Nanobody edits against a Tenacibaculum DUF6438 domain-containing protein

Target sequence: MKHIVLVLIAIALTSCSSSKNIKEDALLYFGKTQCLGKCPVFDMYLFEDGKVLYEGFKNVTLLGKHESKITTEEIKDIKQRLEKIDFSAKEKLTRDIPNTVLKFKGKKLIAQNNEEIKDLLILLEKIKL

Starting nanobody, numbered sequentially along the chain: QVQLVESGGGLVQAGGSLRLSCAASGSDDEILFMGWYRQAPGKQRELVAVISIYGTTRYADSVEGRSTISSDNAKNTVYLQLSSLKPEDTAVYYCNALILSGFRAHGGDDYWGQGTQVTVSS

The two are predicted to dock like this:
């Protein structure tokens, strides 16, 4: 009786993690918008547990929905970089190059040539899917 | 549903001026770019002017120095002031907006107005 109850409680407490979580619970949204040229179009969601949800739509090497996972160390690195970003930055935007879209802790950024985030974008774009 | 409504077109003498307006309605989503394209008879649609969510402007060479694009974010409205008009500016002028539904790239879409005729007589 005690062992069965403890197992049931432990199972219930550990069942909260899923790749089906609402996308609003993501640590980071990272995407690329359409443009007037051949711009890649995709959505990517990163979660605190290292889960990655990706969907490629246009002008990408990987079309459709894909999932993967990155390490706790990689998530920690990405989080630390995100905390240092100036989300109030307003750069010159042009219509004919790709827009990077970031959302982190309710903060939103549109970027094209933002030097502050360049290394973060390289890390994000190298995530294996 | 998002709608773009143009106004301010019409007939004008060469050397005159017009102010075009485009109001976006039906969404609280972010508008990354709003602007104006034009299409003259027998020609391809071409950029005239565009303004970004951050206020960056760009003009086609053919209207640079004779046009000003501006926005009123409270009204989701963009304006194009055209001056020193030439017969070559005769075209249908289309409002365009790139809107991010849900602030994500896949929700991004281009919207077009129905167009407003500008006719410049010699």
């Amino acid at each position: 009786m005690k062992h069965i109850v403890l197992v049931l409680i432990a199972i219930a407490l550990t069942s909260c993690s899923s790749s089906k979580n609402i996308k609003e619970d993501a640590l980071l949204y990272f995407g690329k918008t359409q443009c007037l040229g051949k711009c890649p179009v995709f959505d990517m969601y990163l979660f605190e547990d290292g889960k990655v949800l990706y969907e490629g739509f246009k002008n990408v090497t990987l079309l459709g929905k894909h999932e993967s996972k990155i390490t706790t160390e990689e998530i920690k690195d990405i989080k630390q970089r995100l905390e240092k970003i100036d989300f109030s930055a307003k750069e010159k935007l042009t219509r004919d190059i790709p827009n990077t879209v970031l959302k982190f802790k309710g903060k939103k950024l549109i970027a094209q040539n933002n030097e502050e985030i360049k290394d973060l974008l390289i890390l994000l774009e190298k995530i294996k899917l | 549903q998002v709608q773009l409504v143009e106004s301010g077109g019409g007939l004008v003498q060469a050397g005159g001026s017009l102010r075009l307006s485009c109001a976006a309605s039906g969404s609280d989503d972010e508008i990354l770019f709003m602007g104006w394209y034009r299409q003259a008879p027998g020609k391809q649609r071409e950029l005239v002017a565009v303004i970004s969510i951050y206020g960056t402007t760009r003009y086609a060479d053919s209207v640079e120095g004779r046009s000003t694009i501006s926005s009123d974010n409270a009204k989701n409205t963009v304006y194009l002031q055209l001056s020193s008009l030439k017969p070559e500016d005769t075209a249908v002028y289309y409002c365009n907006a790139l809107i991010l539904s849900g602030f994500r790239a896949h929700g991004g879409d281009d919207y077009w107005g129905q167009g407003t005729q500008v006719t410049v007589s010699s």

All structures here were generated by modelling, and all binding effects were predicted from those interfaces rather than measured.

Trial 1. Carrying F103G in CDR3, the binder was predicted to bind better than the starting design, the initial baseline. The phenylalanine had rested against target strand residues V101, K103, K108 and I110. Glycine gave up that packing and made a backbone hydrogen bond to target K103, which also gained a salt bridge with binder E30. Removing the ring probably let polar partners reach this lysine-rich patch. F103G was carried forward.

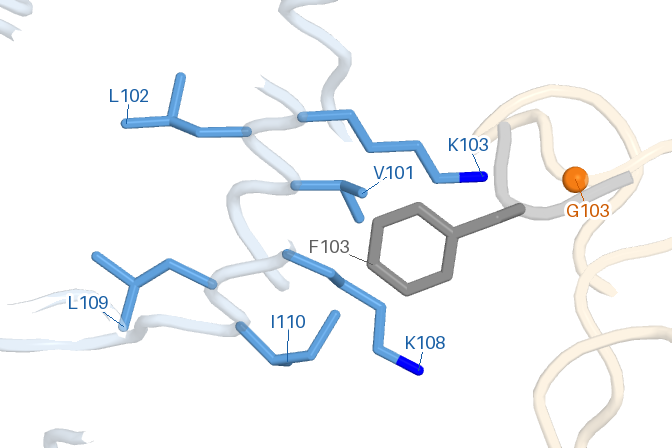
F103G near target V101, K103, K108 and I110, with the old side chain in gray, the new one in orange and target residues in blue. Each close-up shows one of several predicted models, with close polar atoms joined by dashes; the description keeps to bonds found in a majority of the models.

Trial 2. Variant L100Q, in CDR3, was predicted to be strongly affinity-lowering. Leucine had made a hydrophobic contact with target V101, whereas glutamine only grazed target T33, V101 and K108. Binder L32 also lost its contact with target I110. A polar amide was probably a poor substitute in this small nonpolar patch, and leucine stayed.

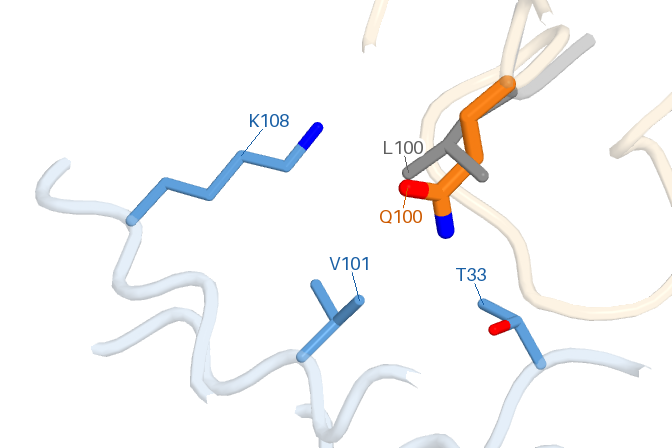
L100Q with target T33, V101 and K108.

Trial 3. For E30I in CDR1, predicted affinity stayed about level with the baseline. Glutamate had formed salt bridges with target K103 and K108, while isoleucine simply lay against K108. Exposed salt bridges often contribute little because water competes for both partners, which may explain the tolerance. The baseline kept E30.

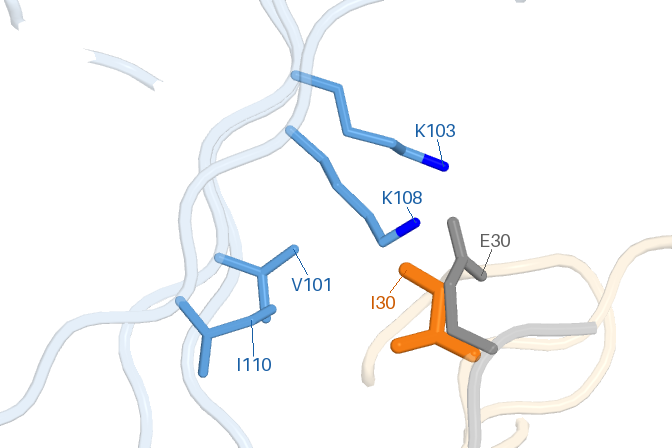
E30I with target V101, K103, K108 and I110.

Trial 4. With G103D/G108Y, both in CDR3, the binder was expected to bind better than the baseline. Aspartate replaced the backbone hydrogen bond to target K103 with salt bridges to target K103 and K108. Tyrosine kept position 108's backbone bond to target Q34, and added packing against T33 and a hydrogen bond to N99 in the target's loops. Charge pairing, broader loop contact or both could account for the gain. The pair entered the baseline.

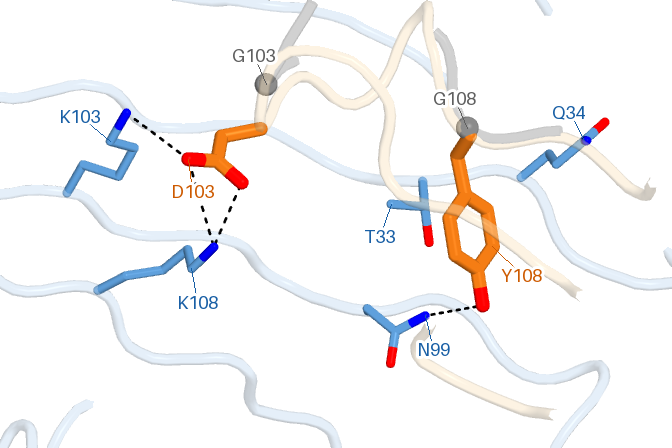
G103D/G108Y with target T33, Q34, N99, K103 and K108.

Trial 5. Variant L32G/Y54P was predicted to lower affinity sharply. In the baseline, L32 of CDR1 touched target I110, and Y54 of CDR2 lay against target K90 and L93. The variant could not be placed reliably on the target, so its contacts were unknown. Both edits removed nonpolar surface and could have altered loop shape, glycine by loosening the backbone and proline by restricting it. Neither was kept.

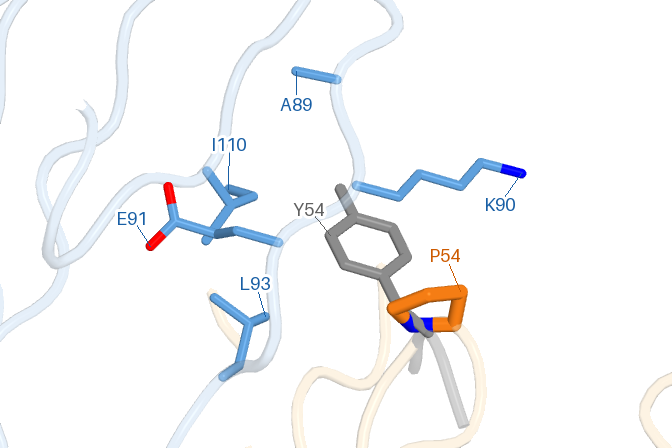
Y54P, with the variant laid onto the earlier design's pose, near target K90, E91, L93 and I110.

Trial 6. For T56N/D103G/H106S/Y108A, predicted affinity improved over the baseline. In CDR2, N56 kept threonine's contact with target K92 and added a hydrogen bond to the backbone of target L93. In CDR3, G103 traded the salt bridges for its earlier backbone bond to target K103. S106 stayed against target F57, as histidine had, and bonded to target D43 through both backbone and side chain. A108 retained the contacts with target T33 and Q34 but lost the bond to N99. Small residues may have let CDR3 settle against the target, though no single edit could be credited. All four were carried forward.

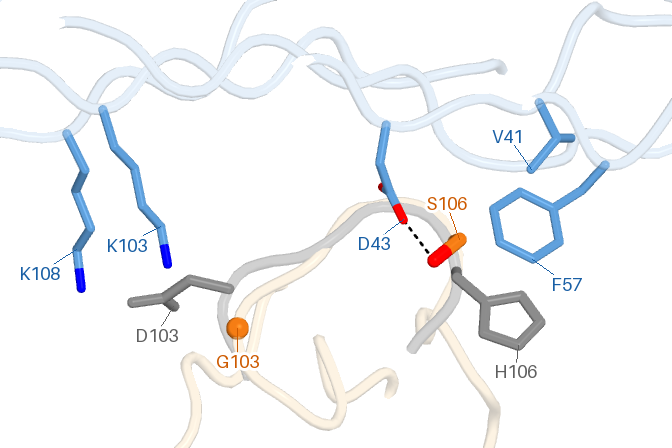
D103G/H106S with target V41, D43, F57, K103 and K108.

Trial 7. Carrying S106G, the binder was predicted to bind much like the baseline. Glycine lost serine's side-chain hydrogen bond to target D43 and its contact with target F57. The backbone bond to D43 survived, and binder A105 gained one too. This suggested that backbone pairing with the target strand mattered more than the hydroxyl. Serine was retained.

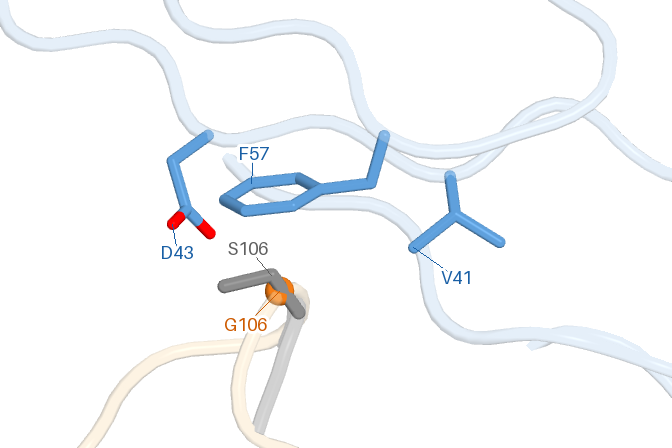
S106G with target V41, D43 and F57.

Trial 8. Variant I53W/N56G, in CDR2, was predicted to be far weaker in affinity than the baseline. I53 had only brushed target L93, K108 and I110, and the larger tryptophan found no lasting contact. Glycine gave up asparagine's packing against target K92 and its bond to the L93 backbone. Binder Y54 also lost its bond to the backbone of target I110, so CDR2 appeared to have loosened its hold. Both edits were dropped.

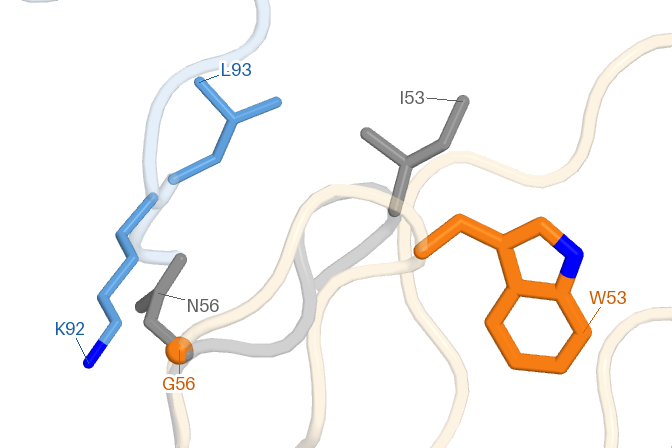
I53W/N56G, with the old binder laid onto the new pose, near target K92 and L93.

Trial 9. For D110Y in CDR3, predicted affinity fell below the baseline. Aspartate had formed a salt bridge with R95 in a target loop. Tyrosine instead lay against target Q34 and R95, and binder Y37 gained contacts with R95 as well. These additions apparently did not make up for the lost charge pair and for contacts that lapsed elsewhere, including binder L100 with target V101. D110 stayed.

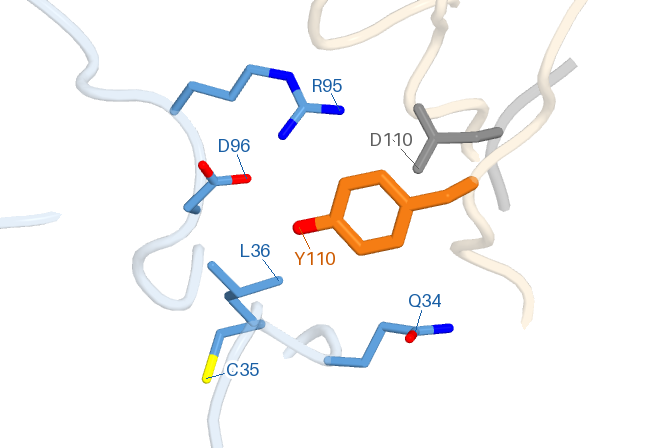
D110Y with target Q34, L36, R95 and D96.

Trial 10. With Y54N/S106H, the binder was expected to bind worse than the baseline. Asparagine still touched target K90 and L93, but lost tyrosine's packing and hydrogen bond at target I110, bonding to the backbone of target E91 instead. Histidine kept the contact with target F57 without serine's bonds to D43, and binder R104 lost its salt bridge to that aspartate. Either the shorter reach in CDR2 or the disturbed pairing in CDR3 could have been responsible. The baseline was unchanged.

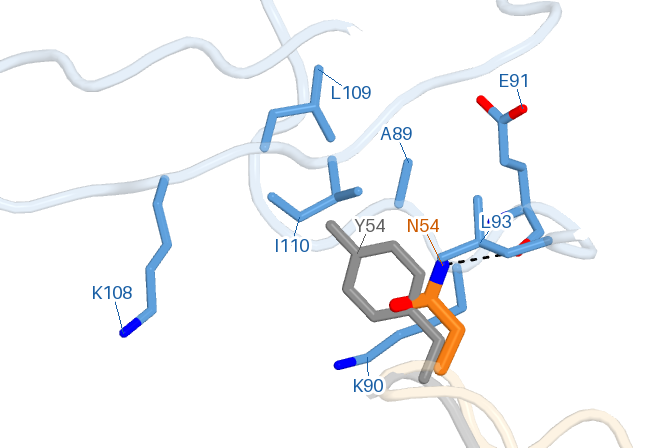
Y54N with target K90, E91, L93 and I110.

Trial 11. Variant L100Y was predicted to reduce affinity greatly. Tyrosine kept leucine's contact with target V101 and also reached target K108. Around it, however, binder E30 lost contacts with target K103 and K108, and binder L32 lost target I110. The ring may have crowded its neighbours. Together with L100Q, this pointed to a site suited to a medium-sized aliphatic side chain, and leucine remained.

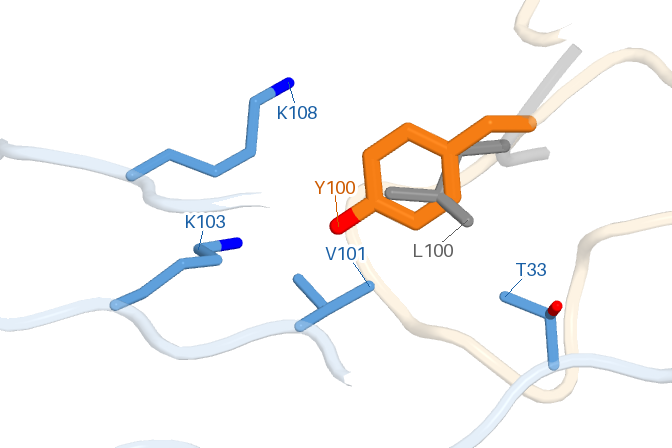
L100Y with target T33, V101, K103 and K108.

Trial 12. For N56G/S106H, predicted affinity was diminished relative to the baseline. Without the asparagine side chain, position 56 no longer held target K92 or L93. Histidine touched target F57 and this time hydrogen-bonded to D43, but lacked serine's backbone bond. Each edit thus removed a plausible anchor, and their effects could not be separated. Neither was adopted.

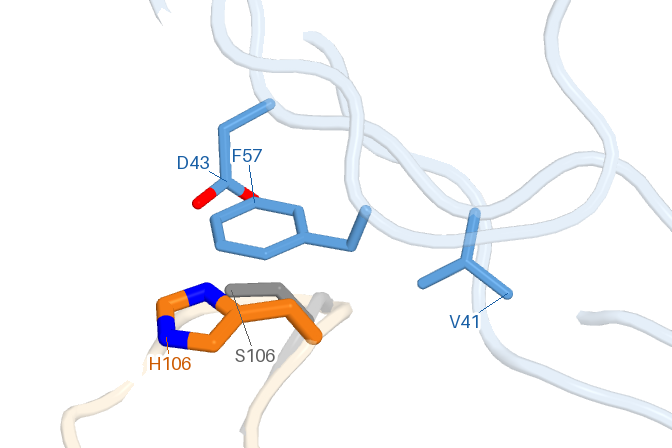
S106H with target V41, D43 and F57.

Trial 13. Carrying L32F/N96Q, the binder was predicted to bind far worse than the baseline. In CDR1, phenylalanine kept leucine's contacts with target N99 and I110 and added T33 and V101. At the base of CDR3, glutamine hydrogen-bonded to target R95, which asparagine had scarcely reached. These gains did not explain the result, although lost contacts at binder E30 and V50 hinted that the larger side chains had displaced their surroundings. The pair was discarded.

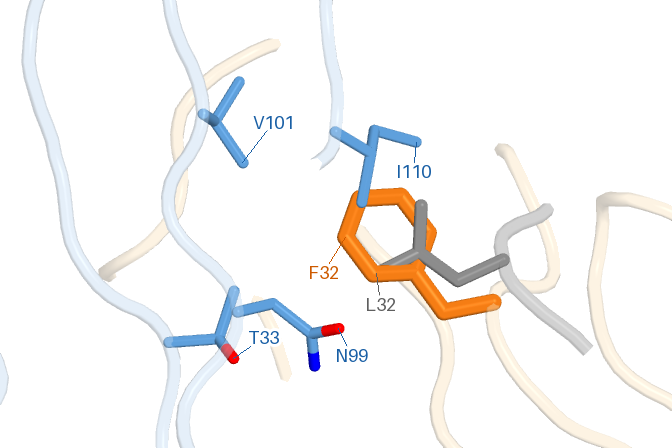
L32F with target T33, N99, V101 and I110.

Trial 14. Variant F33Y/N56M/L98E/A105H, spanning all three CDRs, was predicted to be strongly affinity-lowering. In the baseline, F33 lay along target L93, T94 and R95, N56 held target K92 and L93, and L98 was at the fringe of target R95. A105 sat against target G31, K32 and T33, with a backbone bond to Y29. Modelling found no trustworthy placement for the variant. Histidine might not have fitted alanine's close quarters, but any of the edits could have contributed, and none was kept.

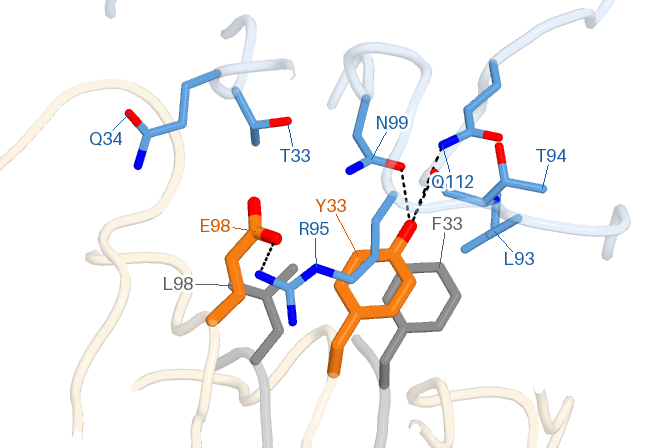
F33Y/L98E with target Q34, L93, T94 and R95.

Trial 15. For I53S/N56G/S106R/A108G, predicted affinity dropped far below the baseline. S53 gained a hydrogen bond to target K108, and R106 reached target E55 with a salt bridge while keeping the backbone bond to D43. The new glycines, however, gave up the bonds to target L93 and Q34 and the packing against K92 and T33. The binder shifted, and its S52 and Y54 lost target L93. The new polar contacts apparently could not compensate, so the baseline stood.

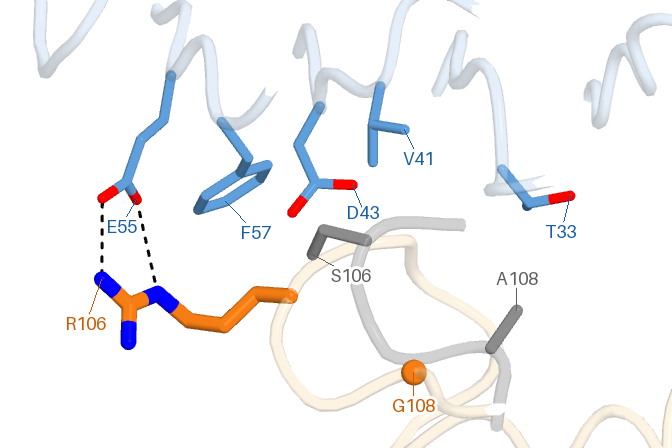
S106R/A108G with target T33, D43, E55 and F57.

Trial 16. With I53V/L98M/R104S/D110Y, the binder was expected to bind worse than the baseline. V53 and M98 remained as peripheral as the residues they replaced. S104 kept arginine's contact with target Y29 but lost the salt bridge to D43. Y110 again exchanged the salt bridge to target R95 for packing, here adding a hydrogen bond to target D96. Lost charge pairing was a likely cause, consistent with D110Y alone. These edits were not carried forward.

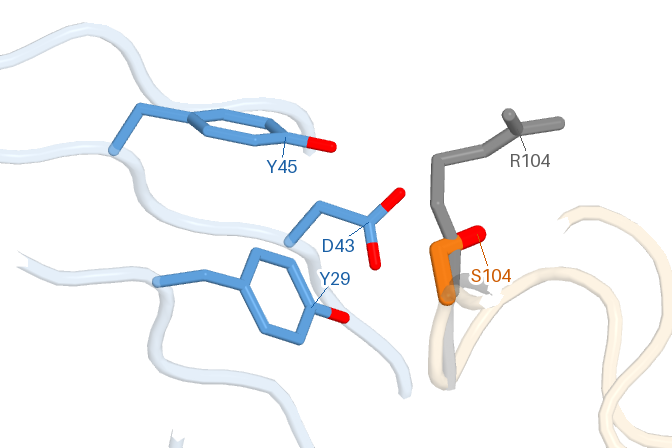
R104S with target Y29, D43 and Y45.

The best design overall came from trial 6. It differed from the start by T56N/F103G/H106S/G108A and was predicted to bind far better, with a confidently modelled interface.

Final sequence: QVQLVESGGGLVQAGGSLRLSCAASGSDDEILFMGWYRQAPGKQRELVAVISIYGNTRYADSVEGRSTISSDNAKNTVYLQLSSLKPEDTAVYYCNALILSGGRASGADDYWGQGTQVTVSS

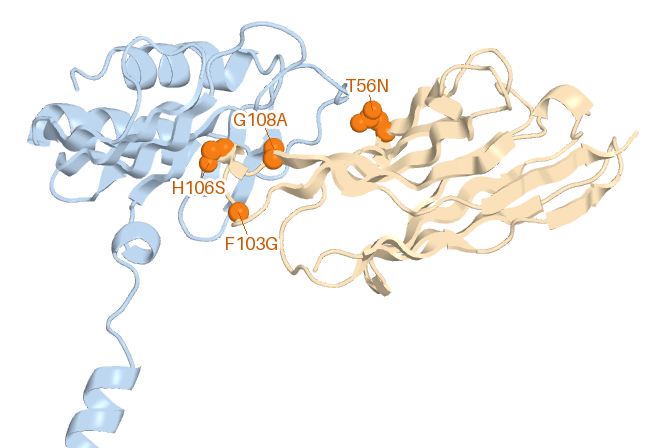
The final complex, with the target in pale blue, the binder in pale orange and side chains that differ from the start as orange spheres.

For this target, the predictions favor a CDR3 that lies close to the strands and bonds through its backbone. That meant glycine at binder position 103 beside target K103, alanine at 105 beside target Y29 and G31, serine or glycine at 106 beside target D43, and alanine at 108 beside target T33 and Q34. Aspartate at 103 and tyrosine at 108 were also accommodated together. The clearest side-chain preferences were leucine at binder position 100 against target V101 and aspartate at 110 opposite target R95. Binder R104 paired with target D43, while the charge on binder E30 appeared dispensable.

In the other loops, the predictions favor keeping L32 against target N99 and I110, the aromatic F33 and Y54 around target L93, and N56 bonded to that residue's backbone. These preferences are less certain because those positions changed only in combinations.

The substitutions to avoid, by these predictions, are phenylalanine at binder position 103, glutamine or tyrosine at 100, and tyrosine at 110. Glycine at 56 also warrants caution, since every variant carrying it fared worse. Extra contacts from a larger side chain were no guarantee of better predicted binding, especially when neighbouring residues lost theirs.